Client: Which surface of the target is this nanobody meant to cover?

Consultant: A helical face, with its neighbouring loops and C-terminal tail, on an Asp23/Gls24 family envelope stress response protein from Thermotogales.

Client: Here is the target: MGNITISDNVISEIAYRSICSVYGVEPDDKEFKKLRKNISVERTPEDNVIINVKLEAPYGENILEFSKNIMKTITENVSQMTEKVVEAVNVVVIGVSEREFNKNS

And the starting nanobody: ELQLVESGGGLVQAGGSLTVSCAASGFTISDFNMGWSRQAPGKERELVAAILLFGNTYYADTVKGRFTISRDNAKNTLYLQMNSLKPEDTAMYYCAKLRGFYTLDGAYWGQGTQVTVSG

This is the structural model for those sequences.
Amino acid sequence: MGNITISDNVISEIAYRSICSVYGVEPDDKEFKKLRKNISVERTPEDNVIINVKLEAPYGENILEFSKNIMKTITENVSQMTEKVVEAVNVVVIGVSEREFNKNS
Amino acid sequence: ELQLVESGGGLVQAGGSLTVSCAASGFTISDFNMGWSRQAPGKERELVAAILLFGNTYYADTVKGRFTISRDNAKNTLYLQMNSLKPEDTAMYYCAKLRGFYTLDGAYWGQGTQVTVSG
């Protein structure tokens, strides 16, 4: 039979949708679509996955806890869908967003 | 406008079964981590089950093997099948749009549906 190869673009899209879920934003949100440019995927020699994300933390939230939630959600979804080992998810918080996310807590 | 409407609660005898439902509107449930939480009188709200974007599920130890979370994406509806119910399962059950899958922090939830297990 043939082989199955999972592209970095597929992994990046899974990561993007995971991020949108944590923010509470639909994936087709026009402003949030630009976040795709801030996601990169690397492969190790073992074909493991490293995912790098630059994002703005929601105003008024604990940045570390928010970032951990992002990292855990990306790891779980990528691992489940691709069955690849996610070696790391690196989050760089580049600012704090004034946009309102998820008003009911 | 986001809305979560729970239904299907009621009174059931110990050892019985019950399914609760949550109709969602204003968003697509398959785009988010979804879950069920519960709160018994005098206790903190706890997450009992979660379903992630691509179908992976998590359960609290107290309900593992007895409860099953599922969803119908076409109906935009979340379900919790509860089997082998015990009096300690008595609680208000809330459908939740989760920000994570291990915490209720920042979650959006509905008004809840009461489940009472007698005997």

Consultant: Every structure and outcome here reflects a computed view of the interface, not a measurement. Numbering runs sequentially along each chain, without an antibody scheme.

Client: Does the binder with Asp31Lys, Phe32Leu and Tyr102Ile retain, exceed or fall short of the starting design's binding?

Consultant: It is predicted to fall short. These edits reverse a charge in CDR1 and remove aromatic rings from CDR1 and CDR3. Neither design docks convincingly, so contacts cannot explain the difference.

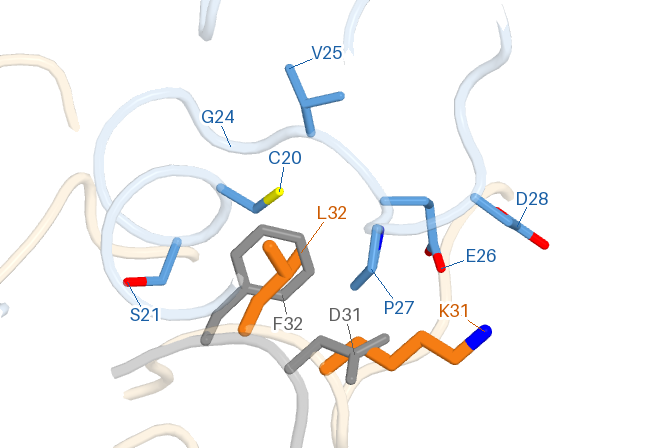
Phe32Leu and Asp31Lys, with old side chains gray, new ones orange, and target residues including Ser21 and Glu26 blue. These views use one predicted model apiece and draw its polar contacts as dashes; the text counts only contacts that most of the models share.

Client: What do Phe27Lys, Phe32Asn and Arg99His do to predicted binding?

Consultant: Decline. Two CDR1 rings give way to polar side chains, and CDR3 loses a long, positive one. The binder's placement remains uncertain.

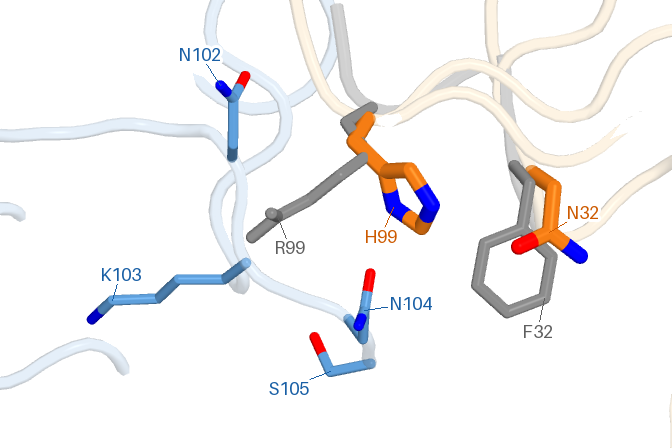
Arg99His and Phe32Asn with target residues Asn102 to Ser105, the old binder overlaid on the new pose.

Client: Can you help me understand how Asn56Leu, Arg99Trp and Gly106Ser affect recognition?

Consultant: Predicted recognition suffers relative to the start. CDR2 and CDR3 become more hydrophobic and CDR3 loses a flexible glycine, but there are no dependable contacts to interpret.

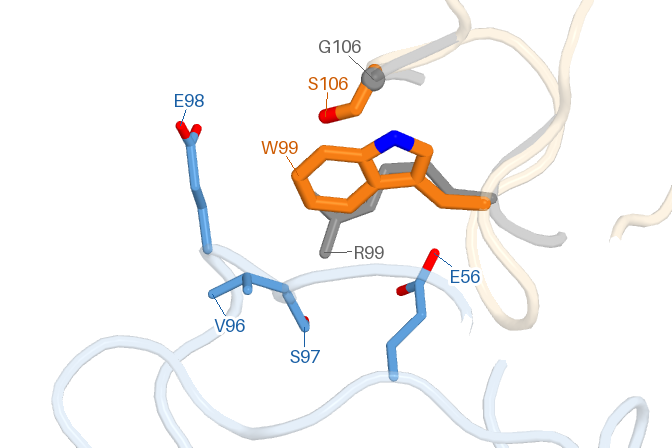
Arg99Trp and Gly106Ser with target Glu56, Val96 and Glu98, the old binder overlaid on the new pose.

Client: True or false: with Phe32Asn, Phe54Leu, Phe101Ser and Tyr102Lys, it binds less tightly than the start.

Consultant: True, as modelled. Aromatic rings disappear from all three CDRs, though without a settled pose I cannot say which loss matters.

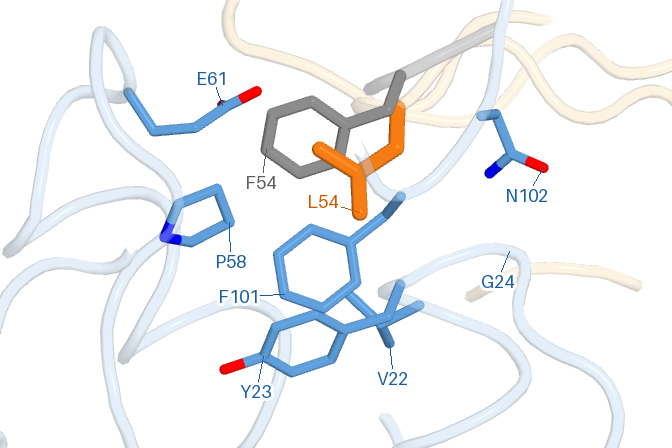
Phe54Leu with target Val22, Tyr23 and Pro58, the old binder overlaid on the new pose.

Client: What would you anticipate from Asn33Gly, Asn56Gln and Gly106Asp?

Consultant: A decline in predicted binding. CDR1 loses a side chain, a CDR2 amide lengthens and CDR3 gains an acid, still without a reliable interface.

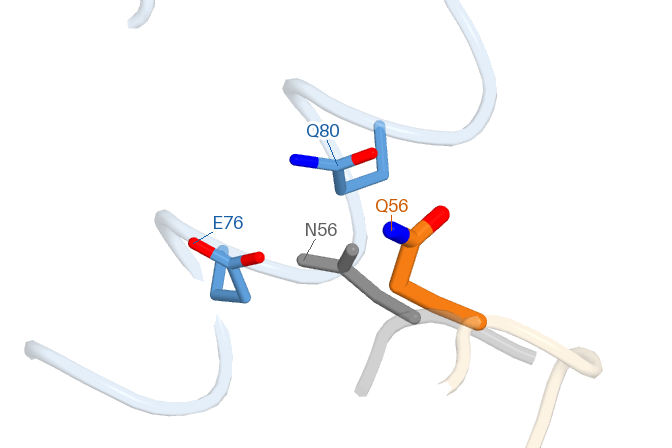
Asn56Gln with target Glu76 and Gln80.

Client: Tag the trial of Phe32Gly, Phe101Ser and Tyr102Asp: better, worse or tie.

Consultant: Worse than the start, by prediction. Removing rings from CDR1 and CDR3 may cost packing surface, but the pose is too uncertain to tell.

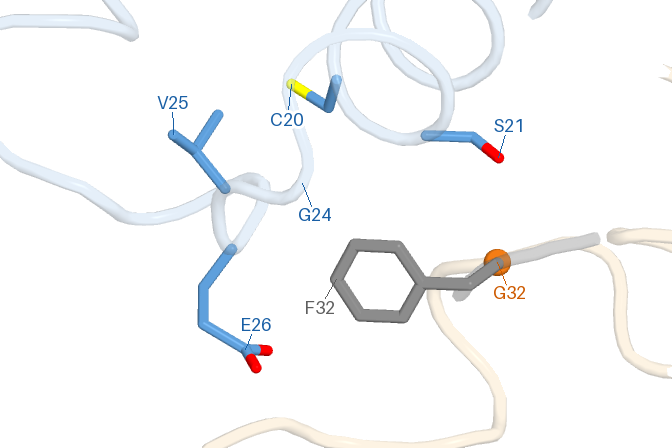
Phe32Gly with target Ser21, Gly24, Val25 and Glu26.

Client: With Phe32Tyr, Arg99His, Phe101Trp and Tyr102Thr, does it retain, exceed or fall short of the starting binding?

Consultant: It is expected to fall short. Binder positions 32 and 101 stay aromatic, yet no clear docking emerges. The start remains the best design so far.

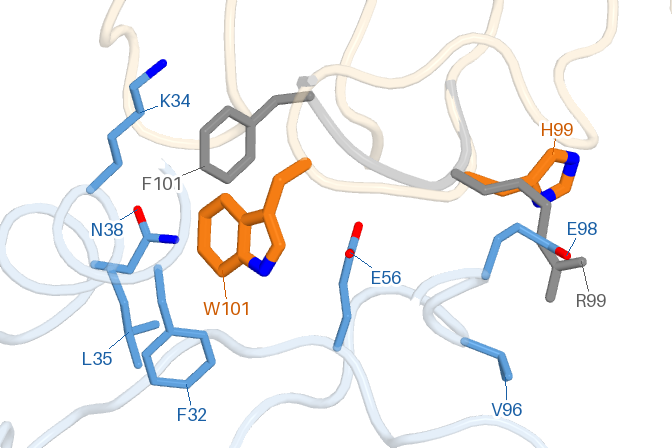
Arg99His and Phe101Trp with the target's Phe32, Leu35 and Glu56, the old binder overlaid on the new pose.

Client: Give me a verdict on the consequence of Asp31His.

Consultant: Improvement, and a large one in the predictions. The binder now has a defined pose, with His31 in CDR1 hydrogen bonding to target Glu26 and resting against Pro27. Aspartate plausibly repels that glutamate, whereas histidine offers a hydrogen bond donor and a flat ring for the proline. Lysine also removes the acid, but lacks the ring, and its trial includes other edits. His31 carries forward.

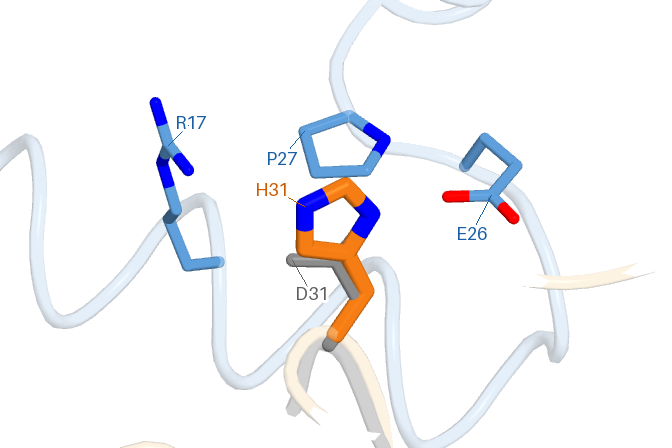
Asp31His with target Arg17, Glu26 and Pro27.

Client: I wonder how adding Phe32Tyr, Arg99His and Thr103Ser affects recognition.

Consultant: Predicted recognition suffers badly, and the pose becomes uncertain. Before these edits, binder Phe32 lies against target Ser21, Gly24, Val25 and Glu26, where an extra hydroxyl may not fit. Binder Arg99 forms a salt bridge with target Glu61, hydrogen bonds to the Val22 backbone and contacts Phe66 and Asn102. A shorter, mostly neutral histidine probably cannot do the same. Binder Thr103 only grazes target Asn69. No single edit can be blamed, and none is kept.

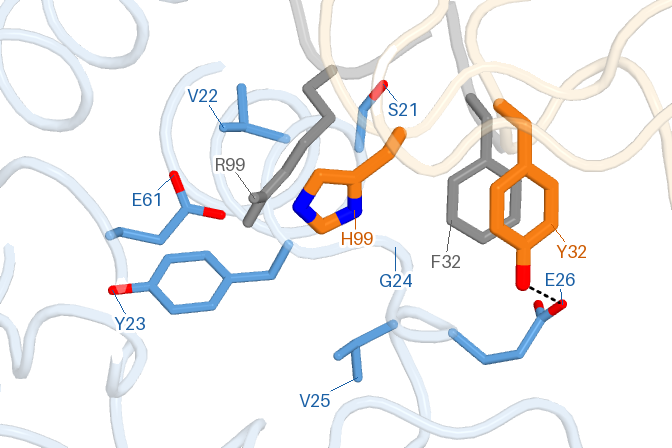
Arg99His and Phe32Tyr with target Ser21 to Glu26, and Glu61.

Client: True or false: Tyr58Lys, Gly100Thr, Phe101Tyr and Tyr108Thr give weaker binding than the best design so far.

Consultant: False; predicted binding is tighter. In CDR2, Tyr58 has no consistent partner, whereas Lys58 lies against target Glu76 and forms a salt bridge with it. In CDR3, Thr100 sits against target Asn69, which glycine merely brushes. Tyr101 keeps phenylalanine's contact with target Glu76 but not Lys72. Binder position 108 and framework Trp109 both lose contact with target Asn104. The new charge pair and packing may outweigh those losses. All four edits carry forward.

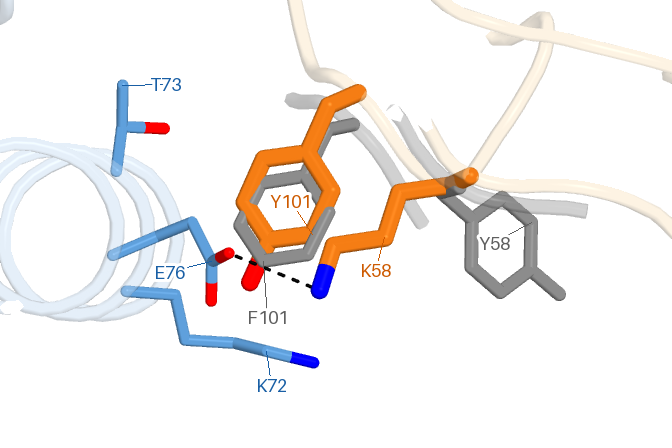
Phe101Tyr and Tyr58Lys with target Lys72, Thr73 and Glu76.

Client: What would you anticipate from the reversal Thr108Tyr alone?

Consultant: Essentially no change in predicted binding. Tyrosine regains contact with target Asn104, where threonine has no lasting partner, so touching the tail here seems to add little. The best design so far keeps Thr108.

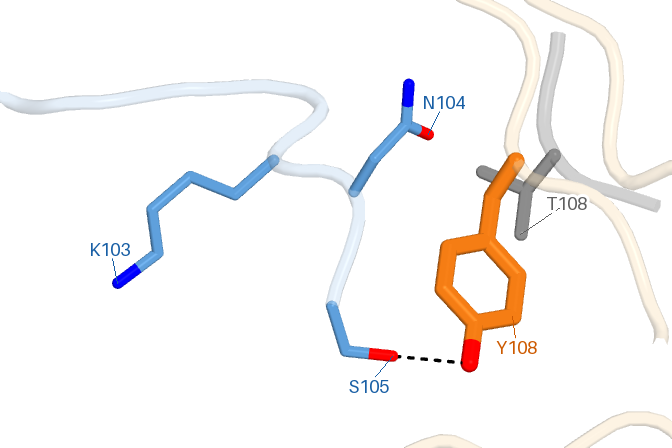
Thr108Tyr with target Lys103, Asn104 and Ser105.

Client: Better, worse or tie for Asn33Val, Tyr102Asp and Thr108Tyr together?

Consultant: Better, as computed. In CDR1, Asn33 only skims target Ser21 and Thr73, while Val33 hydrogen bonds to Ser21 through its backbone, perhaps because valine steadies the loop. In CDR3, Asp102 gives up tyrosine's hydrogen bond to target Asn69 but stays against Lys72 and adds a salt bridge to it. Tyr108 reaches target Asn104 and Ser105. Elsewhere, binder Thr100 gains contact with target Lys72 and a hydrogen bond to Thr73, while binder Arg99 loses its bond to target Val22.

Since Thr108Tyr alone ties, the other edits or the combination probably supply the gain. Tyr102Asp also appears in an earlier losing trial, so its company may matter. All three carry forward.

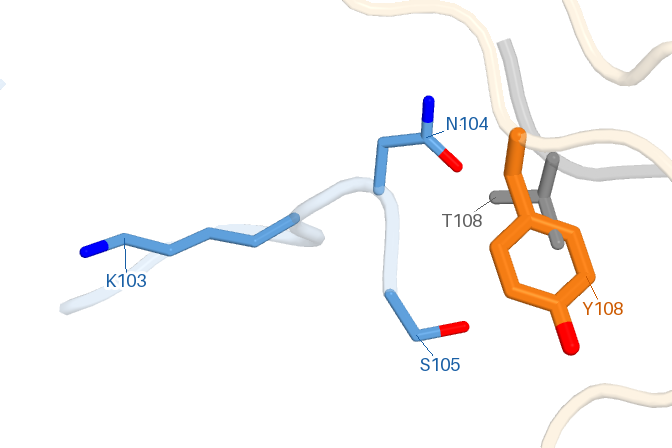
Thr108Tyr in this combination, with target Lys103, Asn104 and Ser105.

Client: With Leu52Trp, Asn56Ser, Tyr101Ile and Tyr108Leu, does it retain, exceed or fall short of that design's binding?

Consultant: It falls far short in the prediction. In CDR2, Trp52 and Ser56 still meet target Glu76 and Gln80 respectively, and in CDR3 Leu108 keeps target Asn104 but drops Ser105. Ile101, however, loses the contacts that Tyr101 now makes with target Lys72 and Glu76. Binder Lys58 also stops packing against Glu76, and Thr100 against Lys72. A ring at 101 may organise this patch, though bulky Trp52 could also disturb it.

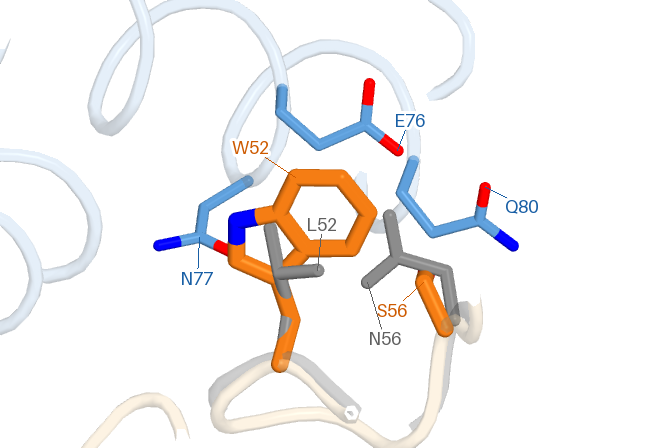
Asn56Ser and Leu52Trp with target Glu76, Asn77 and Gln80.

Client: A verdict on Phe27Ser, Lys58Glu, Lys97Thr and Ala107Glu?

Consultant: Decline, predicted to be steep, with no reliable docking left. Glu58 would face target Glu76, plausibly turning a salt bridge into repulsion. Beforehand, binder Ala107 bonds through its backbone to target Asn104, while Phe27 only brushes target Glu26, and Lys97 target Gly24 and Asn102. Changing these could still alter loop shape.

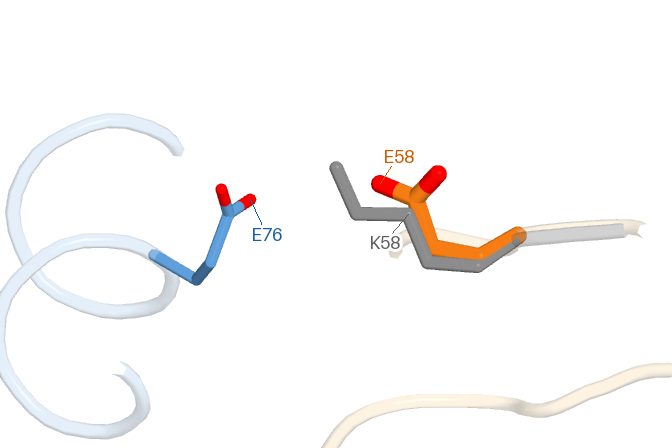
Lys58Glu with target Glu76, the variant overlaid on the earlier design's pose.

Client: Help me understand recognition with Phe27Tyr, Leu53Tyr, Lys97Asn and Leu98Ile.

Consultant: Modelled recognition suffers greatly against the best design so far, and the pose is no longer clear. Leu53 in CDR2 nestles against target Arg17 and Ser21, where tyrosine may be too large. Binder Phe27, Lys97 and Leu98 hardly reach the target, but might support the loops that do.

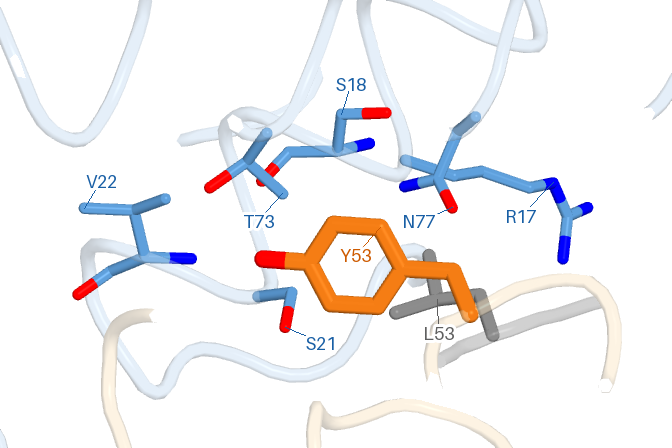
Leu53Tyr with target Arg17, Ser18 and Ser21, the variant overlaid on the earlier design's pose.

Client: True or false: Phe54Met, Asn56Ser and Arg99Asn weaken binding relative to the best design so far.

Consultant: True; predicted binding is far weaker, with no settled placement. Phe54 in CDR2 covers target Ile14, Asn77 and Met81, a largely hydrophobic patch that flexible methionine may fill less well. Neutral Asn99 cannot keep arginine's salt bridge to target Glu61. Binder Asn56 touches target Gln80, as serine does in an earlier trial, so I suspect the other edits more, though none is isolated.

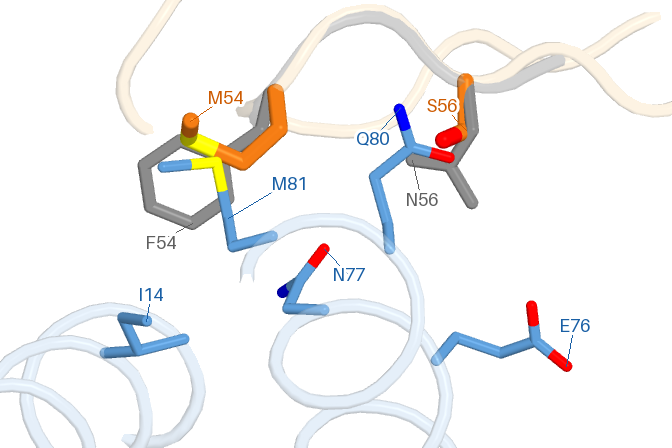
Phe54Met and Asn56Ser with target Ile14, Asn77, Gln80 and Met81, the variant overlaid on the earlier design's pose.

Client: Which design is best overall?

Consultant: The one carrying Asp31His, Asn33Val, Tyr58Lys, Gly100Thr, Phe101Tyr and Tyr102Asp, with position 108 back to tyrosine. It is predicted to bind far better than the start, with a confidently modelled interface.

Its sequence is: ELQLVESGGGLVQAGGSLTVSCAASGFTISHFVMGWSRQAPGKERELVAAILLFGNTKYADTVKGRFTISRDNAKNTLYLQMNSLKPEDTAMYYCAKLRTYDTLDGAYWGQGTQVTVSG

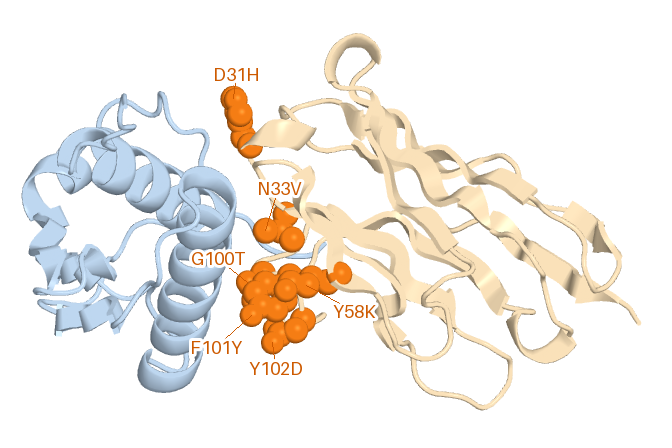
The whole final complex, with the target pale blue, the binder pale orange and side chains that differ from the start as orange spheres.

Client: So what does this target want from a binder?

Consultant: The predictions favor histidine at binder position 31, beside target Glu26 and Pro27, the only gain traced to a single edit. On the evidence of grouped edits, they also favor complementary charges: binder Lys58 for target Glu76, Arg99 for Glu61, and Asp102 for Lys72.

For packing, they favor binder rings at 32, 54 and 101, leucine at 53, and a small threonine at 100 that also bonds to target Thr73. Binder Val33 contributes through its backbone, while 108 accepts threonine or tyrosine. They disfavor acids facing target Glu26 or Glu76, and combinations that strip those rings, replace Arg99 or enlarge the leucines at 52 and 53.